# Design review: an antibody Fv against a putative nucleotidyltransferase

The target was a putative nucleotidyltransferase from Bacillota, and the binder was an antibody Fv. All structures and effects of substitutions were inferred by computation, not measured. Numbering runs sequentially along each chain.

Target sequence: MVNNLDERIVLRIREIGQLYPIERIVLFGSRARGDHRPTSDIDLAIFPLPGLNSRGHMISDLDELNTLLKIDTLIINRGVEPKIIDNILKEGVTLYERAGDKTP

Starting design: VH: EVKLVESGGGLVKPGGSLKLSCAASGFTFSKFFMSWVRQSPEKRLEWVAEVGRGGTKKYYPDTVTGRFTISRDNAKNILYLEMSSLRSEDTAMYYCTRYEIDIEANRLYDYWGQGTLVTVSA VL: DILLTQSPASLSASVGETVTITCRASENIGDYLAWYQQKQGKSPQLLVYNAANLAEGVPSRFSGSGSDTQFSLKINTLQPEDFGTYYCQHDDLPPYTFGGGTKLEIK

Backbone model:
């Protein structure tokens, strides 16, 4: 983890990752690269497990993070261009990764 | 035991306002998304509002946007629906309902109150 | 908005018969569909979630099936307590719309 996010926000992101069928949550964009401004958005890539439902509820939990910054969420699926995924994985900072398989 | 009790319904004229309440008990209120669902006299069900666990994110369909405001008091375990600019089409039984999410079980609106009746009539 | 179209709007059947109710979604919703039963004068109650999983306490004569845009609820060996109205609902992204309902009347 880079020192570009409050530790309490990161802990809450990890709690949200546990609540939903999510494999990984990756910070990307300027905050991950380190060229952000204090007011820059928080860009999160969500790598779902099969069976992710209630996407609206997951987004609502992320939007209620204890920050005034805008949370931009990208849910990774087959429709997302592979080069976008590659850039996220190259430059991103993993905030949450599920240990083992907990979904049916 | 989970319990949801709606109140505040009644008769109101078109253009009027009304505030509904839902008292919740038997569960940790702040851990749940809370919603209002209404049922028309024709028995159609319509989701009309939902509020996030923290009370800051609120969602509405186009049919009520700008006229209805959902809110919650997590200290008192009360859900509210403030309704304004009421129309005859808003006549319905209004249900308070709980939505829970669990990674091992998907749960939808698993508990509903008994409802409170709102009648909008000239 | 995702539209859910239920068929039939009403249905009469005898005790012991098997009935099937359908729900069609205007867009692919995967398996994110629930079924509710509402008896006269009562609140709706969850019957099936994720298209095919029975809620706690629901008799095994009920079964849900389908995915994507086409869903069914089947009631085997209809009992007198099964009459009422059945609704489908999706819960992926708001607005969380309901189907128009199917009224099941016992002959």
């Amino acid at each position: 983890m880079v020192n570009n996010l409050d530790e309490r926000i990161v802990l809450r992101i990890r709690e949200i990752g546990q609540l939903y069928p999510i494999e990984r949550i990756v910070l990307f964009g300027s905050r991950a690269r380190g060229d952000h401004r204090p007011t820059s958005d928080i860009d999160l890539a969500i790598f779902p497990l099969p069976g992710l439902n209630s996407r609206g509820h997951m987004i609502s939990d992320l939007d209620e993070l204890n920050t005034l910054l805008k949370i931009d969420t990208l849910i990774i699926n087959r429709g997302v261009e592979p080069k976008i995924i590659d850039n996220i994985l190259k430059e991103g900072v993993t905030l949450y990764e599920r240990a083992g398989d907990k979904t049916p | 035991e989970v319990k949801l009790v709606e109140s505040g319904g009644g008769l109101v004229k078109p253009g009027g306002s009304l505030k509904l309440s839902c008292a919740a008990s038997g569960f940790t209120f702040s851990k749940f998304f809370m919603s209002w669902v209404r049922q028309s006299p024709e028995k159609r069900l319509e989701w009309v509002a939902e509020v996030g666990r923290g009370g800051t994110k609120k969602y509405y369909p186009d049919t009520v946007t700008g006229r209805f405001t959902i809110s919650r008091d997590n200290a008192k375990n009360i859900l509210y629906l403030e309704m304004s600019s009421l129309r005859s089409e808003d006549t319905a039984m209004y249900y308070c309902t709980r939505y829970e999410i669990d990674i091992e079980a998907n749960r939808l609106y698993d508990y509903w109150g008994q409802g409170t009746l709102v009648t909008v009539s000239a | 908005d995702i539209l859910l179209t239920q068929s039939p709007a009403s249905l009469s059947a005898s005790v012991g018969e098997t009935v099937t109710i359908t729900c069609r979604a205007s867009e692919n919703i995967g398996d994110y569909l629930a079924w509710y039963q509402q008896k006269q004068g009562k609140s709706p109650q969850l019957l099936v979630y994720n298209a095919a999983n029975l809620a706690e306490g629901v008799p095994s004569r009920f079964s849900g099936s389908g995915s994507d845009t086409q869903f069914s609820l089947k009631i085997n060996t209809l009992q007198p307590e099964d009459f009422g109205t059945y609704y489908c609902q999706h819960d992926d992204l708001p607005p969380y719309t309901f189907g128009g309902g199917t009224k099941l009347e016992i002959k």

The starting design sat across a target helix and the loop preceding it. Heavy-chain CDR-H2 surrounded target E64 with hydrogen bonds, while heavy-chain F33, E50 and Y99 and light-chain Y96 gathered around target H57. The light chain covered target G51 through G56, and heavy-chain CDR-H3 reached target Y20 and P21. Each step modified the parent sequence, meaning the best design up to that point.

## Around target H57 and D61

In step 1, heavy-chain F33R/K57Y with light-chain P94Q was predicted to be highly detrimental to binding. Heavy-chain F33 had rested against target H57, S60 and D61, and heavy-chain K57 against target D63 and E64. The variant could not be placed reliably, but losing an aromatic face and a lysine beside acidic residues may both have hurt.

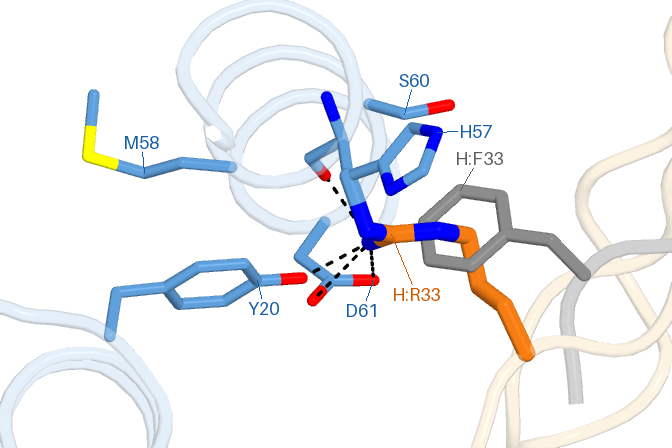
Heavy-chain F33R, with the old side chain gray, the new one orange, and target Y20, H57, S60 and D61 blue. The close-ups each come from a single predicted structure, whose polar contacts are dashed; some don't hold up in repeat predictions, and the text doesn't count them.

Step 2 paired heavy-chain Y99E with light-chain D92P/Y96F: a probable large impairment. Both tyrosines had contacted target H57, while light-chain D92 had formed a salt bridge to target R55 and backbone hydrogen bonds to target R55 and G56. Proline has neither a charge nor an amide hydrogen, a plausible liability, although no dependable pose emerged.

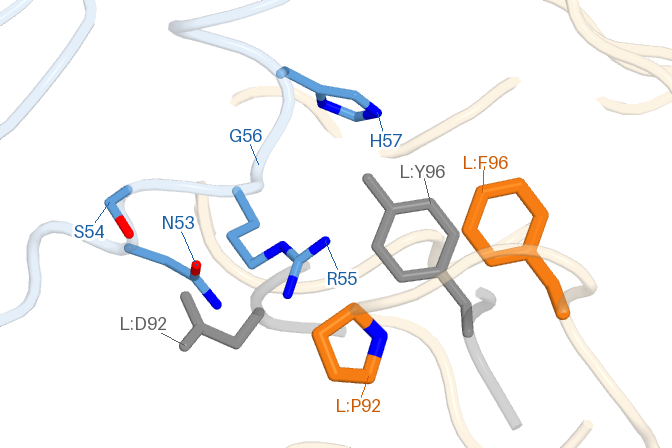
Light-chain D92P/Y96F beside target R55, G56 and H57.

With heavy-chain F33L/Y99H and light-chain D92H in step 3, predicted binding worsened sharply. The new contacts were uncertain. The substitutions shrank side chains around target H57 and removed the acidic partner of target R55, and either change could have mattered.

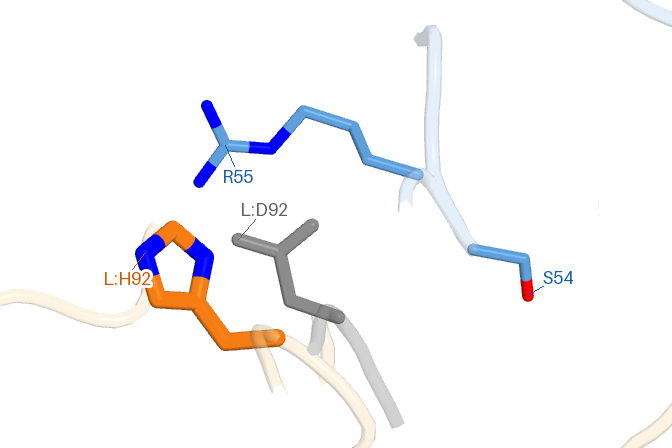
Light-chain D92H, laid onto the parent pose, near target S54 and R55.

Step 4, heavy-chain R53N/N106R with light-chain Y96N, was modelled as strongly affinity-reducing. Heavy-chain R53 had paired with target D61 and hydrogen-bonded to target Y20, whereas heavy-chain N106 had no consistent partner. The short, neutral asparagines probably sacrificed that salt bridge and the light-chain packing on target H57, though the complex was unresolved.

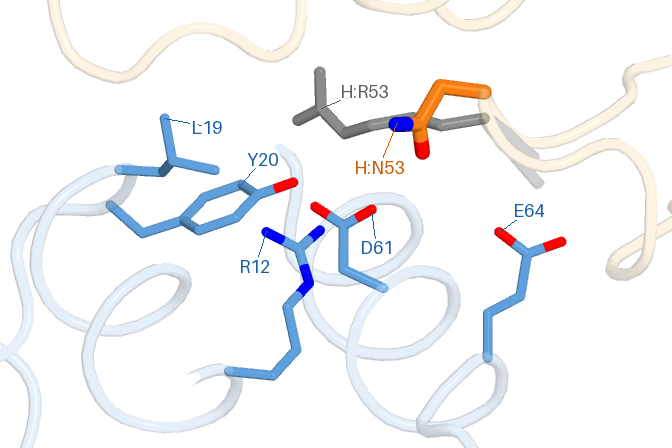
Heavy-chain R53N, superposed on the parent pose, with target R12, Y20, D61 and E64.

In step 5, heavy-chain F33M/G52N with light-chain L93V was predicted to harm binding severely. Heavy-chain G52 had grazed target S60 and E64, so a side chain there may have crowded the helix. Without a credible pose, this could not be separated from losing the heavy-chain ring or shortening the light-chain leucine against target R55.

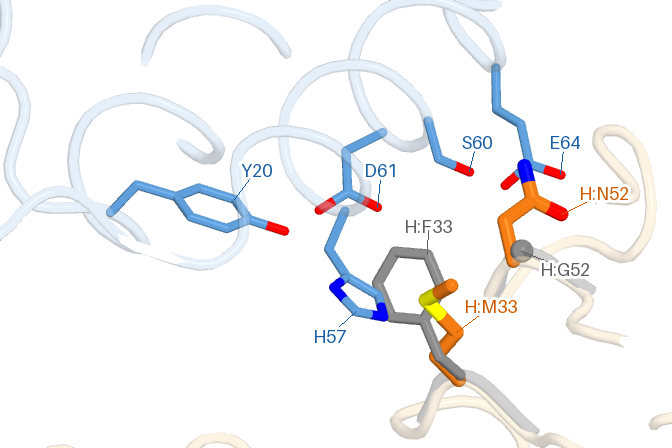
Heavy-chain F33M/G52N, laid onto the parent pose, near target H57, S60, D61 and E64.

## The light-chain face and the neighboring helix

Step 6 combined heavy-chain Y59N with light-chain L93G/Y96K: a probable impairment. Heavy-chain N59 only brushed target S60, and light-chain K96 only brushed target H57, where the tyrosines had packed. Light-chain G93 lost the contact with target R55. Elsewhere, heavy-chain I101 left target Y20 and H57, and light-chain D92 lost its backbone bond to target R55, suggesting a general loosening.

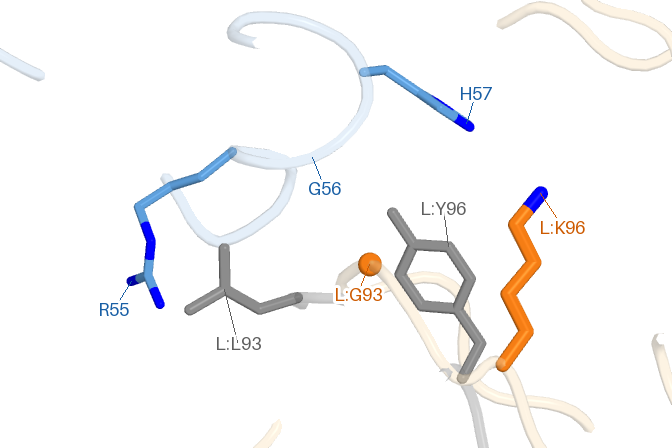
Light-chain L93G/Y96K with target R55, G56 and H57.

With heavy-chain G55R and light-chain Y32K/L93N in step 7, computed binding worsened. Light-chain Y32 had lain along target G51, L52 and N53 and bonded to the target L52 backbone; lysine kept only the N53 contact. Light-chain N93 gained a hydrogen bond to the target G56 backbone but no longer packed against target R55. The new heavy-chain arginine retained the backbone bond to target E64, while heavy-chain R53 lost packing against target D61. The lost packing apparently outweighed the added bond.

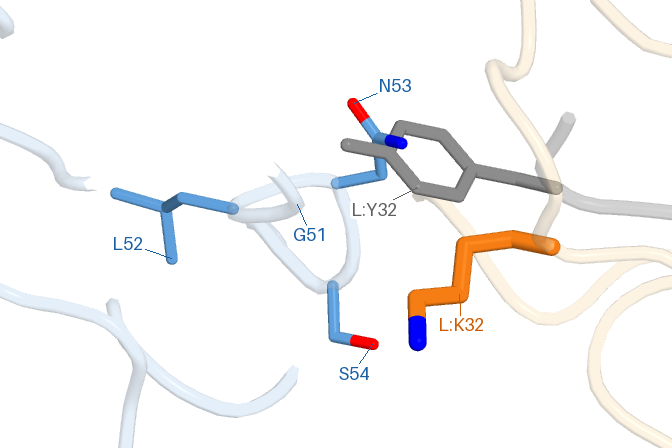
Light-chain Y32K beside target G51, L52, N53 and S54.

Step 8, heavy-chain E50I/G54R with light-chain Y32F, was predicted to be a strongly affinity-reducing change. It removed the groups through which heavy-chain E50 had bonded to target H57 and light-chain Y32 to target L52. Arginine may also have strained the glycine-rich turn at target E64, but no trustworthy arrangement was available to check.

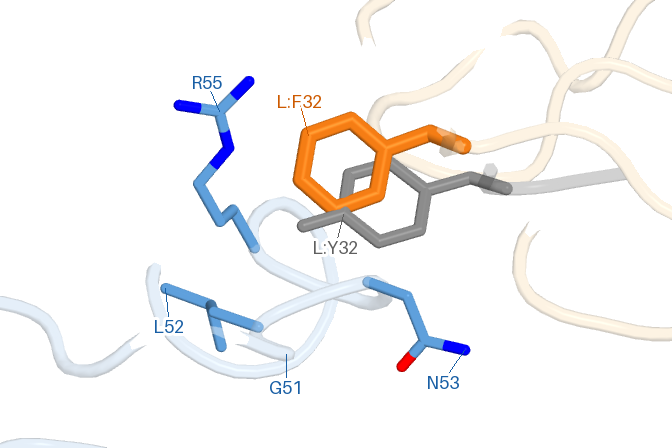
Light-chain Y32F near target G51, L52, N53 and R55.

In step 9, heavy-chain G52N/N106Q with light-chain L93N was expected to be very damaging to binding. Its placement was uncertain. Light-chain L93N had allowed a defined pose in step 7, and heavy-chain N106 lacked a steady contact, so suspicion fell on heavy-chain G52N near target S60 and E64.

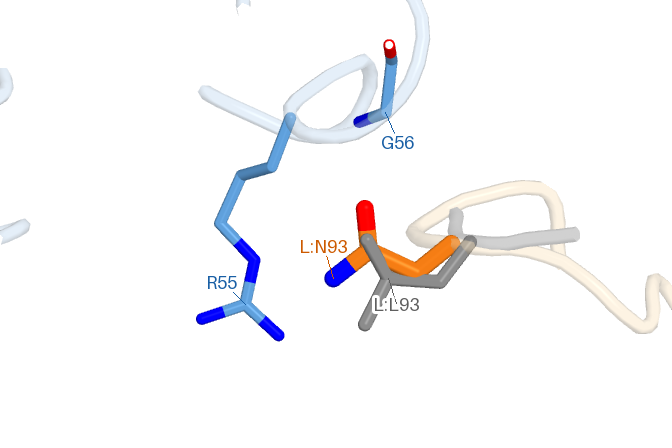
Light-chain L93N beside target R55 and G56.

Step 10 joined heavy-chain R53L/Y59W to light-chain Y32R: a probable major impairment. Leucine could not reproduce the salt bridge to target D61, tryptophan added bulk beside target S60, and arginine replaced the ring along the target loop. The prediction settled on no clear pose, leaving their contributions unknown.

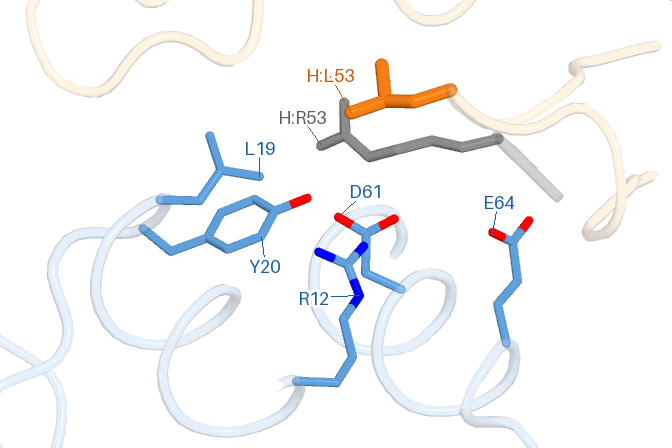
Heavy-chain R53L with target R12, Y20, D61 and E64.

## Heavy-chain CDR-H3 and the central contacts

With heavy-chain G52M/Y99R/I101V in step 11, modelled binding worsened greatly. Heavy-chain Y99 and I101 had both leaned against target H57, with the isoleucine also reaching target Y20. The new geometry was unreliable; positive charge beside the histidine and bulk replacing the glycine were both plausible causes.

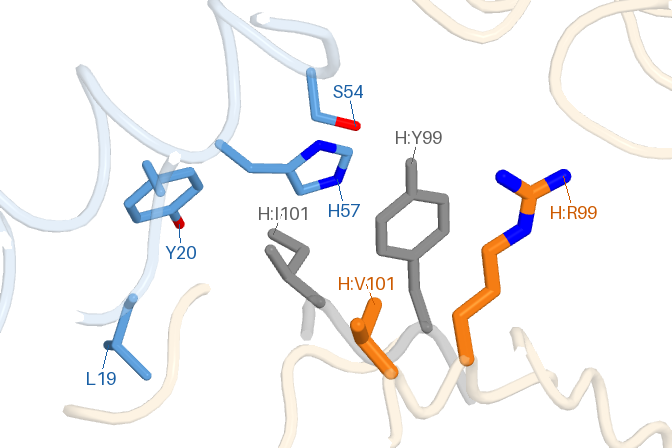
Heavy-chain Y99R/I101V, superposed on the parent pose, near target L19, Y20, S54 and H57.

Step 12, heavy-chain T56S/I103V with light-chain D91M, was computed to be affinity-enhancing, and it replaced the starting design as the parent sequence. Heavy-chain S56 preserved threonine's hydrogen bonds to target E64, and heavy-chain V103 added target L19 to the contacts with Y20 and P21. Light-chain D91 had only skimmed target N53, S54 and H57, whereas methionine made a backbone hydrogen bond to target S54.

Nearby, heavy-chain I101 shifted from target H57 to N53, and light-chain Y32 gained packing against target R55. Removing a poorly paired carboxylate may have helped, but no substitution was tested alone.

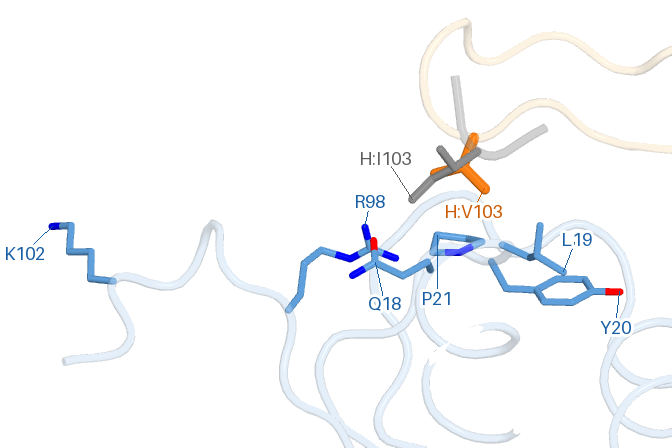
Heavy-chain I103V beside target Q18, L19, Y20 and P21.

In step 13, heavy-chain F33I/G52T with light-chain Y96N was predicted to be highly unfavorable for binding. Aromatic rings that had flanked target H57 disappeared, and a branched side chain replaced the glycine near target S60. No convincing pose resulted, consistent with earlier substitutions at those heavy-chain positions.

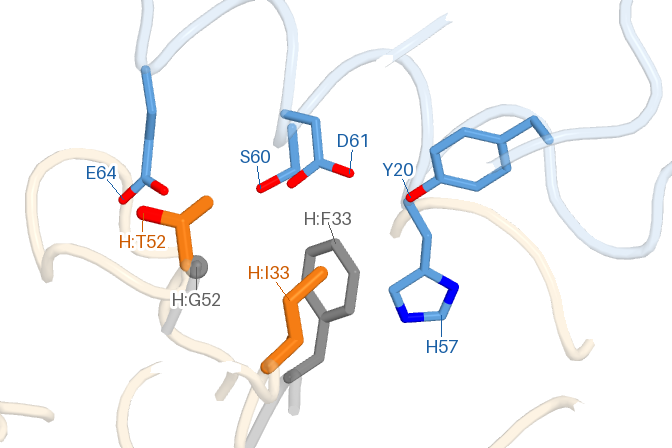
Heavy-chain F33I/G52T, laid onto the parent pose, with target H57, S60, D61 and E64.

Step 14 introduced heavy-chain F33G/Y99R and light-chain P94R: a probable severe impairment. The heavy-chain substitutions stripped aromatic surface from around target H57, and light-chain P94 had lightly touched target G56. The arginines may have been hard to bury there, though their contacts could not be established.

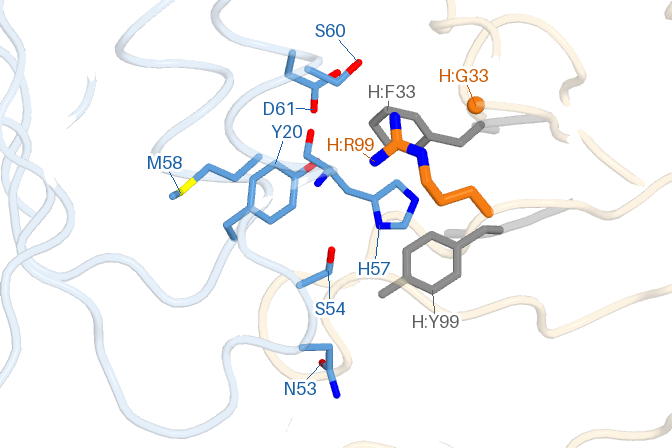
Heavy-chain F33G/Y99R, superposed on the parent pose, near target N53, H57, S60 and D61.

## Along target G51 to H57

With heavy-chain I101R and light-chain Y32M/L93Y in step 15, predicted binding improved, and this variant became the parent sequence. Heavy-chain R101 exchanged isoleucine's packing against target N53 for a hydrogen bond to the target G51 backbone. Light-chain M32 kept contact with target N53, S54 and R55 but not L52. Light-chain Y93 covered target G56 as well as R55, and light-chain N50 regained a hydrogen bond to target N53. A broad ring beside a flexible methionine may have fitted this surface better, although the gain belonged to the whole set.

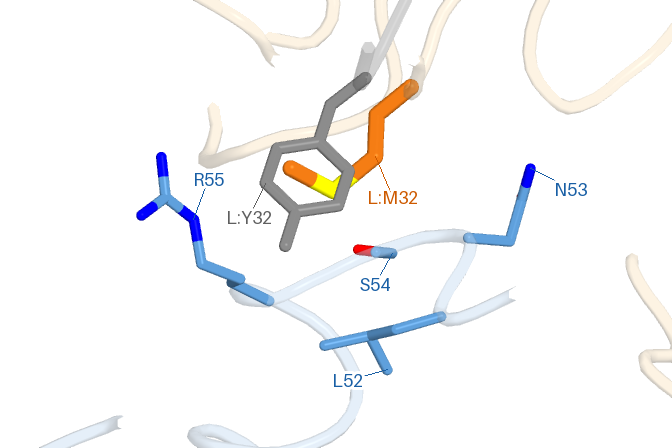
Light-chain Y32M with target L52, N53, S54 and R55.

Step 16, heavy-chain F32S with light-chain P94Y/Y96F, was modelled as affinity-enhancing and was carried forward. Light-chain Y94 settled against target G56, which proline had scarcely reached; glycine leaves room for a ring to approach the backbone. Light-chain F96 still contacted target H57, suggesting that the hydroxyl was dispensable and that step 2 had suffered from its other substitutions. Heavy-chain position 32 had no steady contact before or after.

Light-chain Y93 also reached target I59, and heavy-chain R101 traded its bond to target G51 for packing against N53. Heavy-chain F33 lost contact with target D61, and heavy-chain Y99 lost a hydrogen bond to target N53.

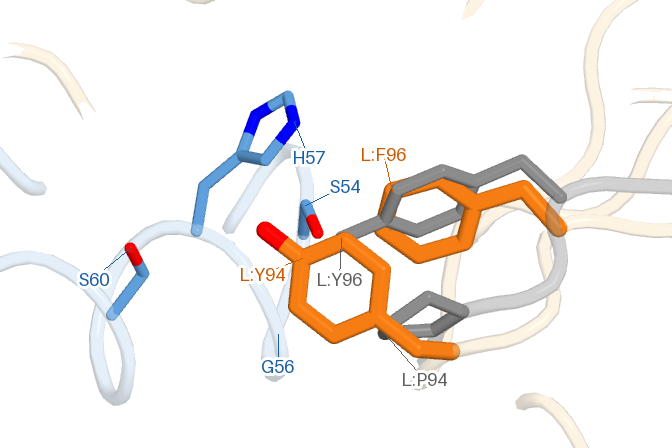
Light-chain P94Y/Y96F beside target S54, G56, H57 and S60.

## The whole interface

The step 16 design was the best overall, with a confidently modelled interface and far better predicted binding than the start. It carried heavy-chain F32S/T56S/I101R/I103V and light-chain Y32M/D91M/L93Y/P94Y/Y96F.

Final design: VH: EVKLVESGGGLVKPGGSLKLSCAASGFTFSKSFMSWVRQSPEKRLEWVAEVGRGGSKKYYPDTVTGRFTISRDNAKNILYLEMSSLRSEDTAMYYCTRYERDVEANRLYDYWGQGTLVTVSA VL: DILLTQSPASLSASVGETVTITCRASENIGDMLAWYQQKQGKSPQLLVYNAANLAEGVPSRFSGSGSDTQFSLKINTLQPEDFGTYYCQHMDYYPFTFGGGTKLEIK

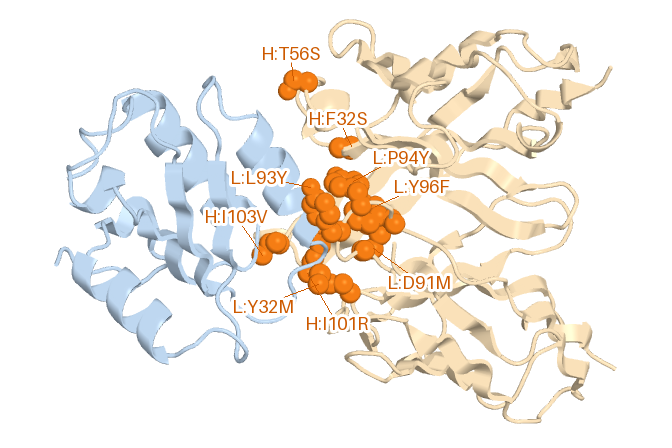
The final complex, with the target pale blue, the binder pale orange, and side chains that differ from the start as orange spheres.

Because substitutions always came in groups, preferences at single positions remained inferences. The predictions favored aromatic rings around target H57, supplied by heavy-chain F33 and Y99 and light-chain F96 or Y96, with heavy-chain E50 as a hydrogen-bond partner. They favored keeping the salt bridges from heavy-chain R53 to target D61 and from light-chain D92 to target R55. Target E64 suited an intact CDR-H2 turn with a small hydroxyl side chain at heavy-chain 56.

Predicted gains came with methionines at light-chain 32 and 91, tyrosines at light-chain 93 and 94 over target G56, arginine at heavy-chain 101, and valine at heavy-chain 103. The predictions argued against replacing heavy-chain G52, F33 or Y99, breaking either salt bridge, shortening light-chain 93, or putting a polar, nonaromatic residue at light-chain 94 or 96.